# Fitting an antibody to the OB-fold of a Vgr protein

How can a binder grip a surface where acidic side chains, exposed backbone and greasy patches lie side by side? Polar groups that give up water need new partners, while nonpolar ones need a close fit. This is the problem posed by the OB-fold domain of a bacterial Gp5/type VI secretion Vgr protein. Every structure and binding effect described here is computed, not measured.

Target: MIYHGIFRGICIDNLDPQARGRVLVRVPAVFGGDDASWAMPCRALGMPGAAPPSVGEAVWVMFEGGDPSHPVIMGTYPQ

Starting antibody Fv: VH: EVKLQQSGAELVKPGASVKLSCTASGFSDTDRYIHWVKQRPGQGLEWIGRIDTEKGETKYDPKFQGKATITVDMYSNIAYLRLTSLTSEDTAVYYCGRGAIKLRKYLWGAGTTVTVSS VL: DIELTQSPSSVPVTLGESVSISCRSSTSLLKPNRPSKIYWFLQRPGQSPQLLIYYVSLRQSGVSDRFSGSGSGTDFTLRISRVEAGDFGVYYCLQAHKGLSTFGSGTKLEIK

The predicted pose of the binder on its target:
């Protein structure tokens, strides 16, 4: 299935064992609740790098080409 | 404080039903699932099932289909495990468990002992 | 459906030794870019279970770095270095594929 647009997620770990800056996220609408995937951060050009999301923090997620195996964190949002 | 508090021990007769409770406090709305686990005397852990506390949806191990029913009162944050047609095989300690994402912890209740005796 | 086989069923250990506990799944739990949902619990005598490791290798908050998890596909391992008195009890692996969970049979760690 292809997932276009933006989805709500939650950060469940921010220590990437591969040291690639990835964040482990749950995206219930896509992964079925308790499943999670390592997501790449999105950084704005010309802006200082943002701190990664904290564990438990709400995030906005998109998928590269709509592919659920390639999530990208687009930002955080207040809960 | 984040905790799970389980109801007290039950002594019941064969063929009866029992309803165990698990009161959750301090969890966030992102801590979706409450799980129930059975442990017979001297034996290992058996997963019974879980409930999604946001949607009310349940999943059960096939061995417990028809035996166990998991519900939640979303207003009071109390989860229940109902066991029916009790036999000596149902004598066990029953645990509830729930993940607390922001604490990076998984919490367990202290367990409720159910004894089925004639 | 998915069965988990733990080995050994029991292992006597002297304080300060290192030990590995194996958990084998009847089916591969490998998924692209998603960690397997393999968790490790310790149950000390007379106590509720305690989570140690989630998603194969991530430690729960407050768990000593003497505990490490590894593995992929069908084979998963919990390693305990420098065993301490508080480490004795029964260790269980658990899988949570497709929202259905199964515990392994347990591995008892006991003083030699």

H: and L: mark the binder's heavy and light chains, and target residues have no prefix. Numbering is sequential along each chain. Each design is made from the current lead, initially the starting antibody, and compared with it.

## The acidic loop and its surroundings

Q: Does L:R34E with L:A96H enhance predicted binding?

A: No, it reduces it, and no reliable pose emerges. In the lead, L:R34 of CDR-L1 rests against F31 and S37 and forms a salt bridge with D35, while L:A96 in CDR-L3 grazes D34. Glutamate plausibly turns attraction into repulsion, though the bulkier histidine may contribute.

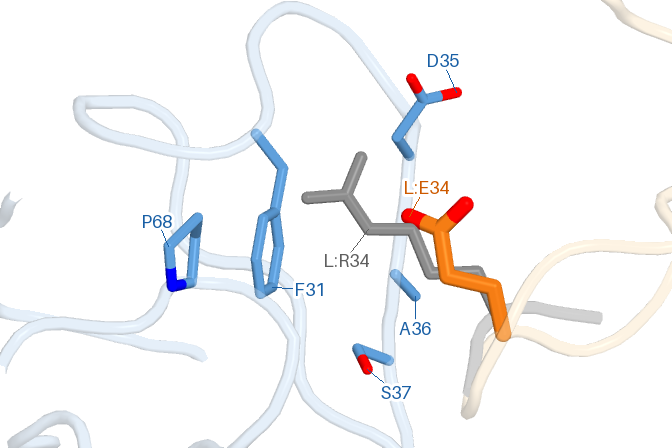
L:R34E near F31, D35 and S37, with the old side chain gray, the new one orange and target residues blue. The close-ups each come from a single predicted structure, whose polar contacts are dashed; the discussion ignores those that don't recur across predictions.

Q: Would one anticipate a drop in predicted binding from H:K102R with L:Y54A?

A: No, comparable binding is predicted. Arginine in CDR-H3 keeps the lysine's contact with G56 and adds a hydrogen bond to Q79. Alanine at framework position L:54 gives up the tyrosine's hydrogen bond to D13. The changes may offset each other, or both may matter little.

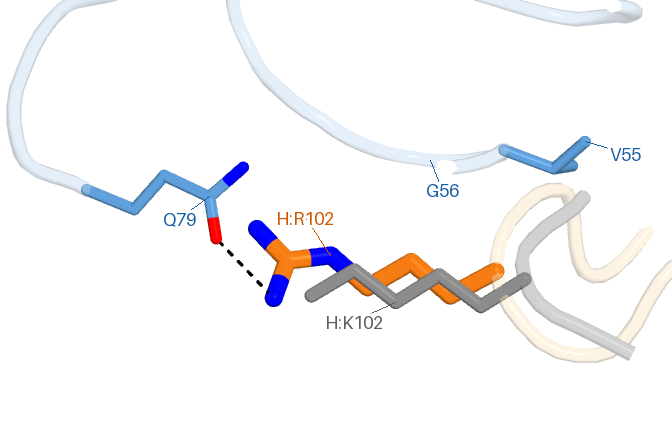
H:K102R beside V55, G56 and Q79.

Q: What is L:N33G with L:L58F likely to do to predicted binding?

A: Likely diminish it; the complex cannot be modelled with confidence. L:N33 in CDR-L1 hydrogen-bonds to S37 and the backbone of W38 and S69, and L:L58 in CDR-L2 lies against D13. Glycine removes a polar side chain and may loosen the loop, while phenylalanine could crowd the surface.

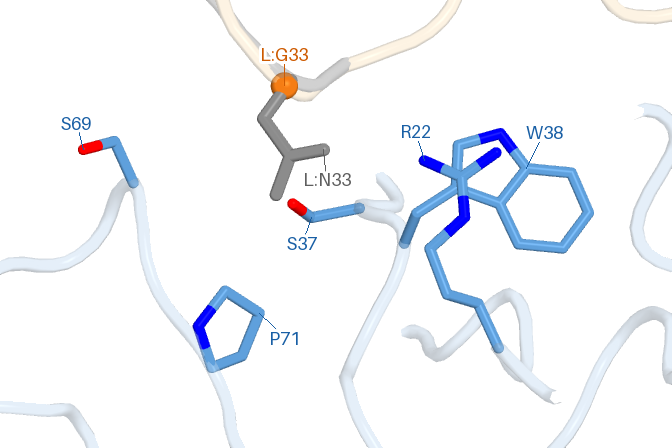
L:N33G near S37, W38 and S69.

Q: Should H:R32G be considered a predicted gain in binding?

A: No, it is neutral. This CDR-H1 arginine only brushes P28, so glycine has little to lose. Elsewhere, H:R50 gains a salt bridge with D34 and H:D31 a backbone hydrogen bond to R26, while H:T30 leaves I10.

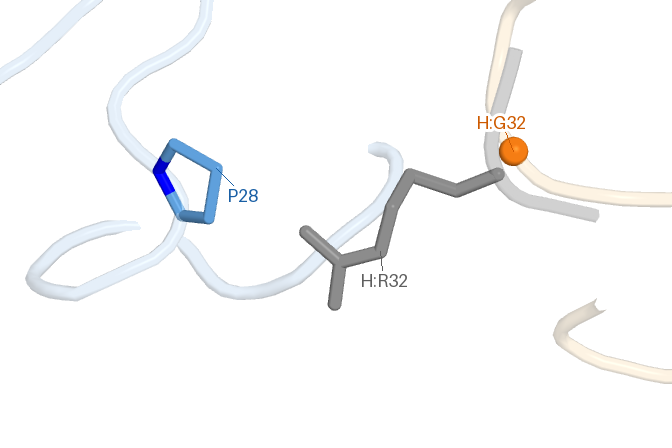
H:R32G near P28.

Q: What happens to modelled binding if we go with L:K37R?

A: It is roughly unchanged. Arginine at this CDR-L1 position keeps the lysine's salt bridge with D34 and its contact with D35, so it appears to do much the same job. Nearby, L:N33 loses hydrogen bonds to S37 and W38. The starting antibody remains the lead.

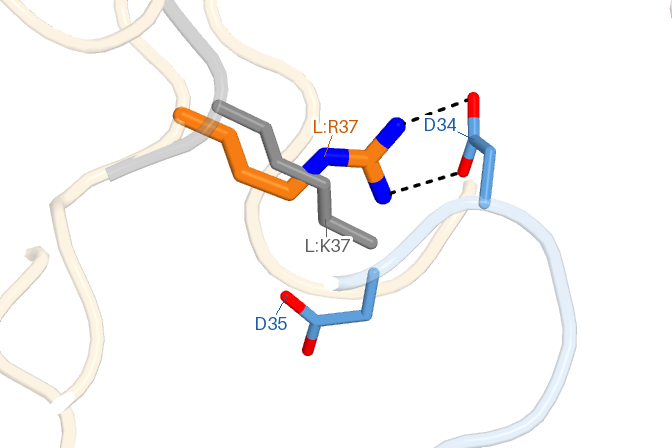
L:K37R beside D34 and D35.

## The strands around I12, L24 and W38

Q: Does L:Y54H with L:Y55T raise, lower or preserve predicted binding?

A: It preserves it. Histidine maintains the hydrogen bond to D13. Threonine in CDR-L2 still touches L24 but loses the tyrosine's contacts with I12 and the D34 backbone. New heavy-chain contacts, including a salt bridge from H:D31 to R26, may compensate.

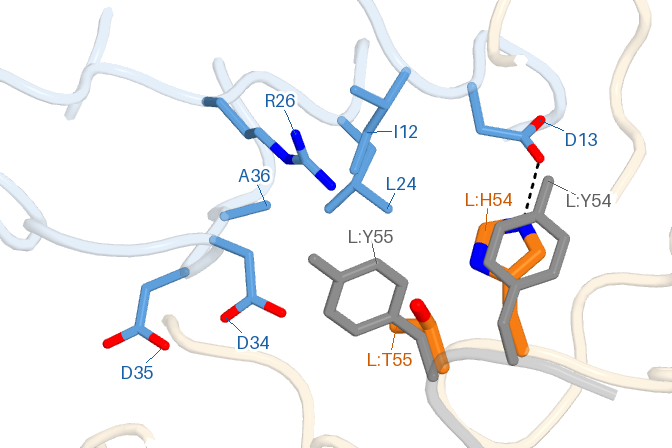
L:Y54H and L:Y55T near I12, D13, L24 and D34.

Q: Is H:K102G with H:Y106F predicted to enhance binding?

A: No, predicted binding is essentially unaltered. Glycine loses the contact with G56, and neither aromatic residue at H:106, also in CDR-H3, steadily touches the target. Contacts with I10, I12 and D13 lapse too, suggesting some slack along this edge.

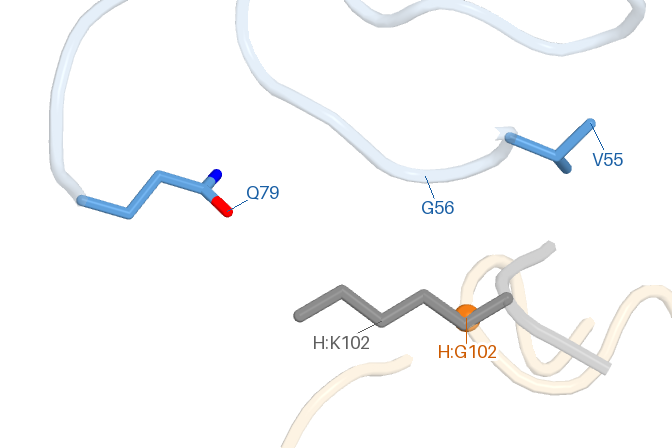
H:K102G near V55, G56 and Q79.

Q: Would one expect L:P35Y with L:Y54N to bind less well than the current lead?

A: Yes, it is predicted to bind less well, with no dependable pose. The lead's L:P35 sits against L24, and its L:Y54 bonds to D13. Since earlier designs tolerate alanine or histidine at L:54, suspicion falls on losing proline, whose compact ring may both fit the surface and shape CDR-L1.

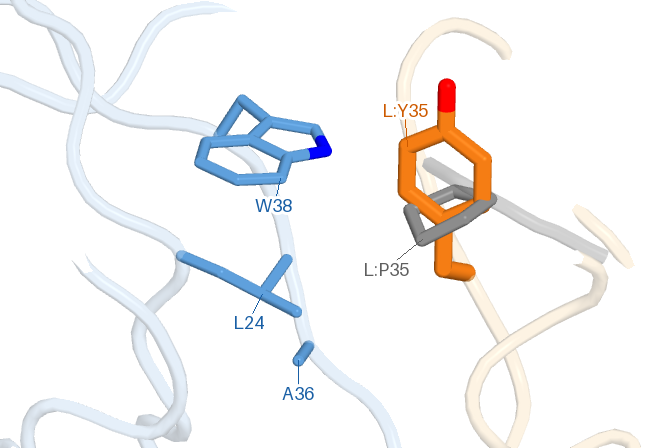
L:P35Y near L24, A36 and W38.

Q: What is the likely effect of H:I101D with L:P35R?

A: Predicted binding weakens, and the placement becomes uncertain. H:I101 of CDR-H3 meets I12 in the lead, as L:P35 meets L24. Both replacements bring charge to nonpolar contacts, where shedding water is probably costly, but their effects cannot be separated.

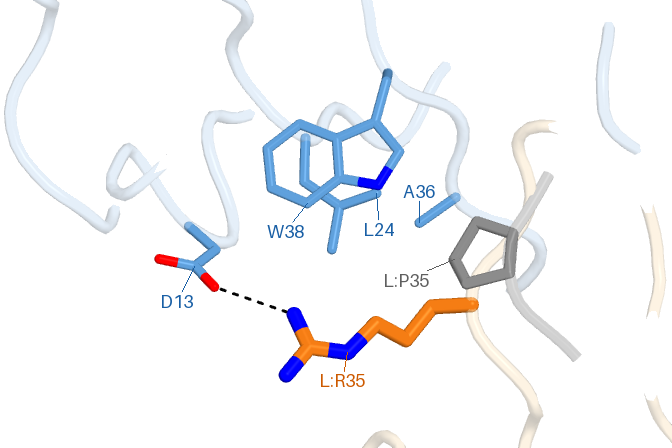
L:P35R near D13, L24 and W38.

Q: Should L:N33T with L:A96D count as a gain in computed binding?

A: No, it loses computed binding and yields no trustworthy pose. Short, branched threonine may be unable to copy asparagine's hydrogen bonds to S37, W38 and S69. Aspartate at L:96 also puts negative charge near D34. Either could be responsible, and the lead stays.

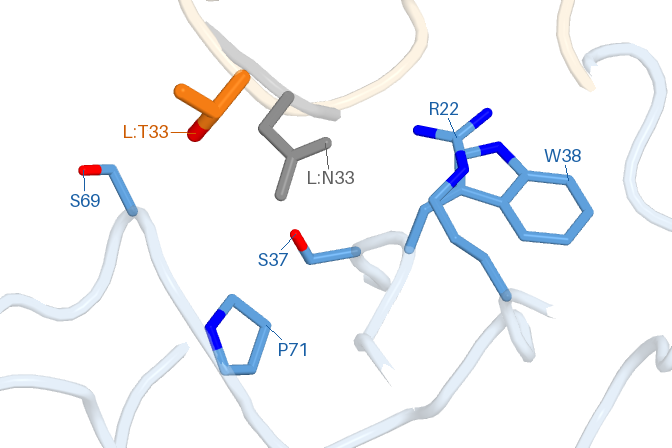
L:N33T near S37, W38 and S69.

## The aspartate pair and the heavy-chain loops

Q: What happens to predicted binding with H:K55E and L:K31R?

A: It improves, and this design becomes the current lead. Arginine in CDR-L1 retains the salt bridge with D35, while H:55 in CDR-H2 has no steady contact before or after. L:P35 gains contact with W38 and H:T30 a backbone hydrogen bond to R26, but L:N33 and L:Y55 each lose a hydrogen bond. These contacts do not reveal which replacement helps.

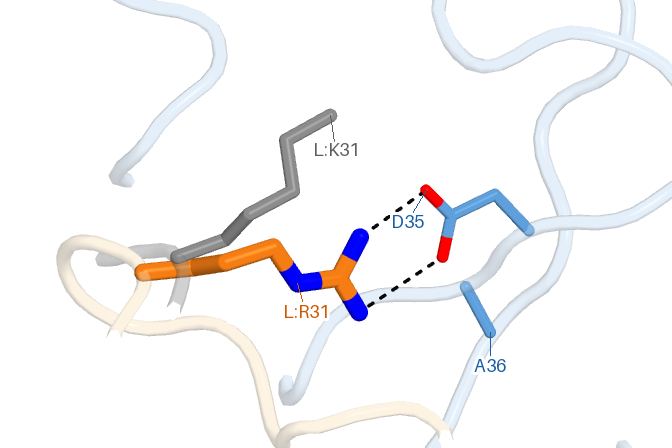
L:K31R beside D35 and A36.

Q: Is L:R31P expected to raise, lower or preserve binding?

A: Preserve it. Proline abandons the salt bridge with D35 and merely grazes S69, while H:R104 picks up N14 and L15. That bridge seems dispensable, perhaps because L:R34 also pairs with D35. The lead keeps arginine.

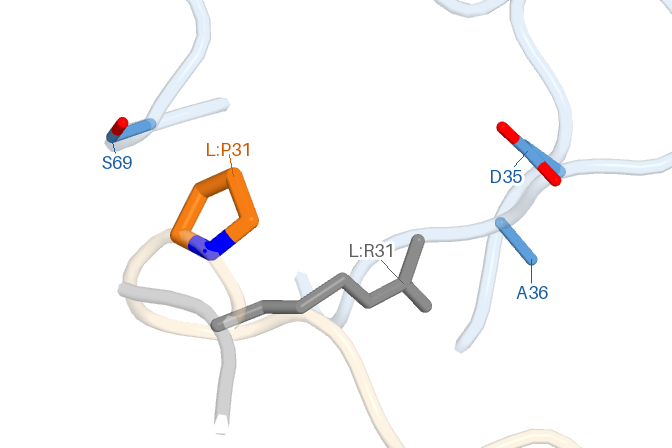
L:R31P near D35, A36 and S69.

Q: Does L:K37R enhance modelled binding in the current lead?

A: Yes, and it is carried forward. Lysine forms a salt bridge with D34 alone, whereas arginine's broad guanidinium group now pairs with both D34 and D35. L:R34 gains a hydrogen bond to the A36 backbone and L:Y55 one to D35, although a few other contacts fade. The same replacement is neutral in the starting antibody, so its value apparently depends on context.

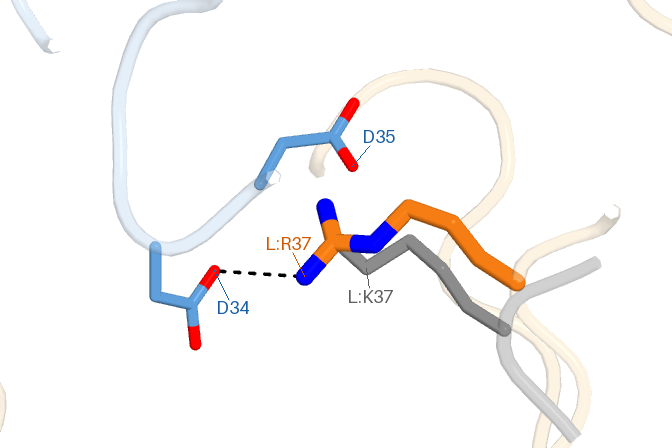
L:K37R with D34 and D35.

Q: Would one anticipate a drop in predicted binding from H:K102I with L:R37K?

A: Yes, predicted binding is far weaker, so both are discarded. Lysine loses the salt bridge with D35, and the new bonds from L:R34 and L:Y55 disappear. H:102 only skims V55 with either side chain. The reversal at L:37 is the likelier cause, though isoleucine may add to so large a drop.

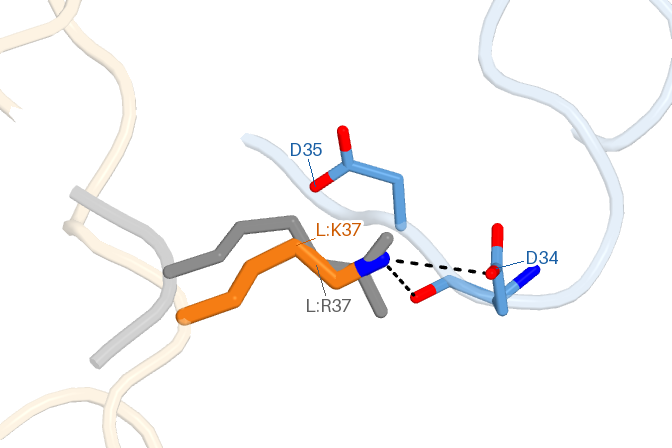
L:R37K beside D34 and D35.

Q: What is L:R34M likely to do to modelled binding?

A: Likely diminish it, so arginine stays. Methionine still lies against F31 and S37 but loses the salt bridge with D35 and the hydrogen bond to the A36 backbone. A new bond from L:N33 to H70 does not make up the difference. This single replacement suggests that arginine's charged tip matters beyond its packing.

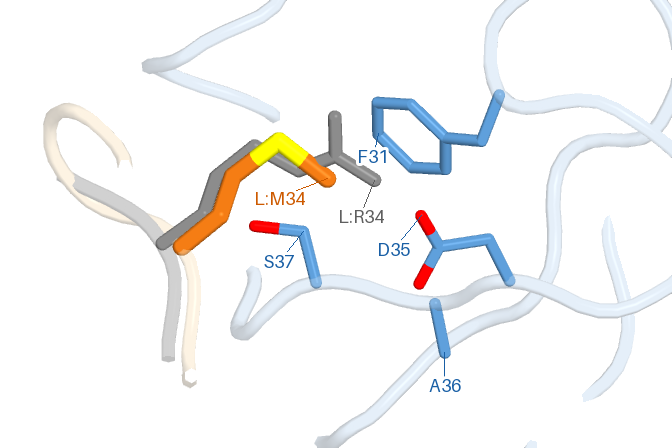
L:R34M near F31, D35, A36 and S37.

Q: Should H:E57D with H:Y106F be considered a predicted gain?

A: Yes, it gains predicted binding and becomes the lead. Neither H:57 in CDR-H2 nor H:106 steadily touches the target, before or after. H:R32 now meets G33, and L:R37 adds a hydrogen bond to the D34 backbone. An indirect effect on loop shape is possible, but the contacts leave the cause unsettled.

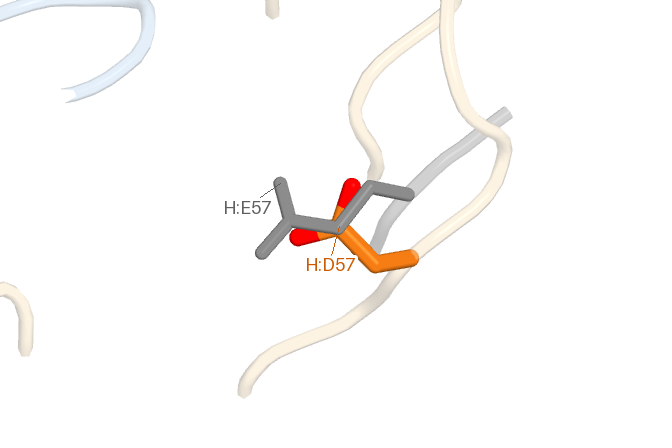
H:E57D, with no target residue close enough to be drawn.

## The whole interface

The best design combines H:K55E, H:E57D, H:Y106F, L:K31R and L:K37R. It is predicted to bind far better than the starting antibody, with a moderately confident interface.

Final antibody: VH: EVKLQQSGAELVKPGASVKLSCTASGFSDTDRYIHWVKQRPGQGLEWIGRIDTEEGDTKYDPKFQGKATITVDMYSNIAYLRLTSLTSEDTAVYYCGRGAIKLRKFLWGAGTTVTVSS VL: DIELTQSPSSVPVTLGESVSISCRSSTSLLRPNRPSRIYWFLQRPGQSPQLLIYYVSLRQSGVSDRFSGSGSGTDFTLRISRVEAGDFGVYYCLQAHKGLSTFGSGTKLEIK

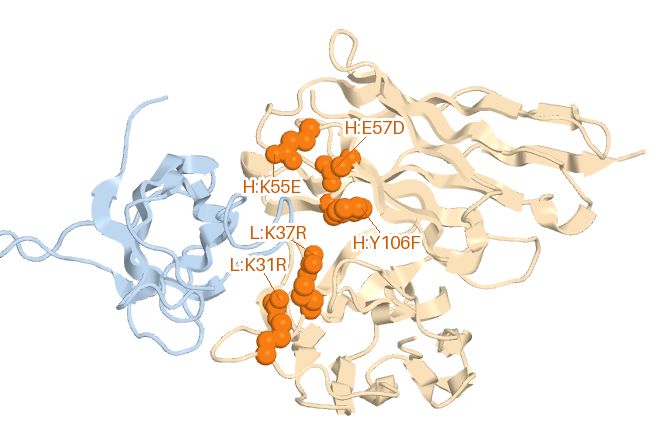
The final complex, with the target pale blue, the binder pale orange and side chains that differ from the start as orange spheres.

The predictions most clearly favor arginines that engage D34 and D35: L:R37 spanning both, and L:R34 pairing with D35 while covering F31 and S37. Less directly, they favor asparagine at L:33 near S69, proline at L:35 beside L24 and W38, and a nonpolar H:101 against I10 and I12, although these positions are only changed alongside others. L:31, L:54, L:55, H:32 and H:102 appear more forgiving. The models argue against removing the charge at L:34 and, more tentatively, against placing acids near the aspartate pair or putting bulk or charge at L:35.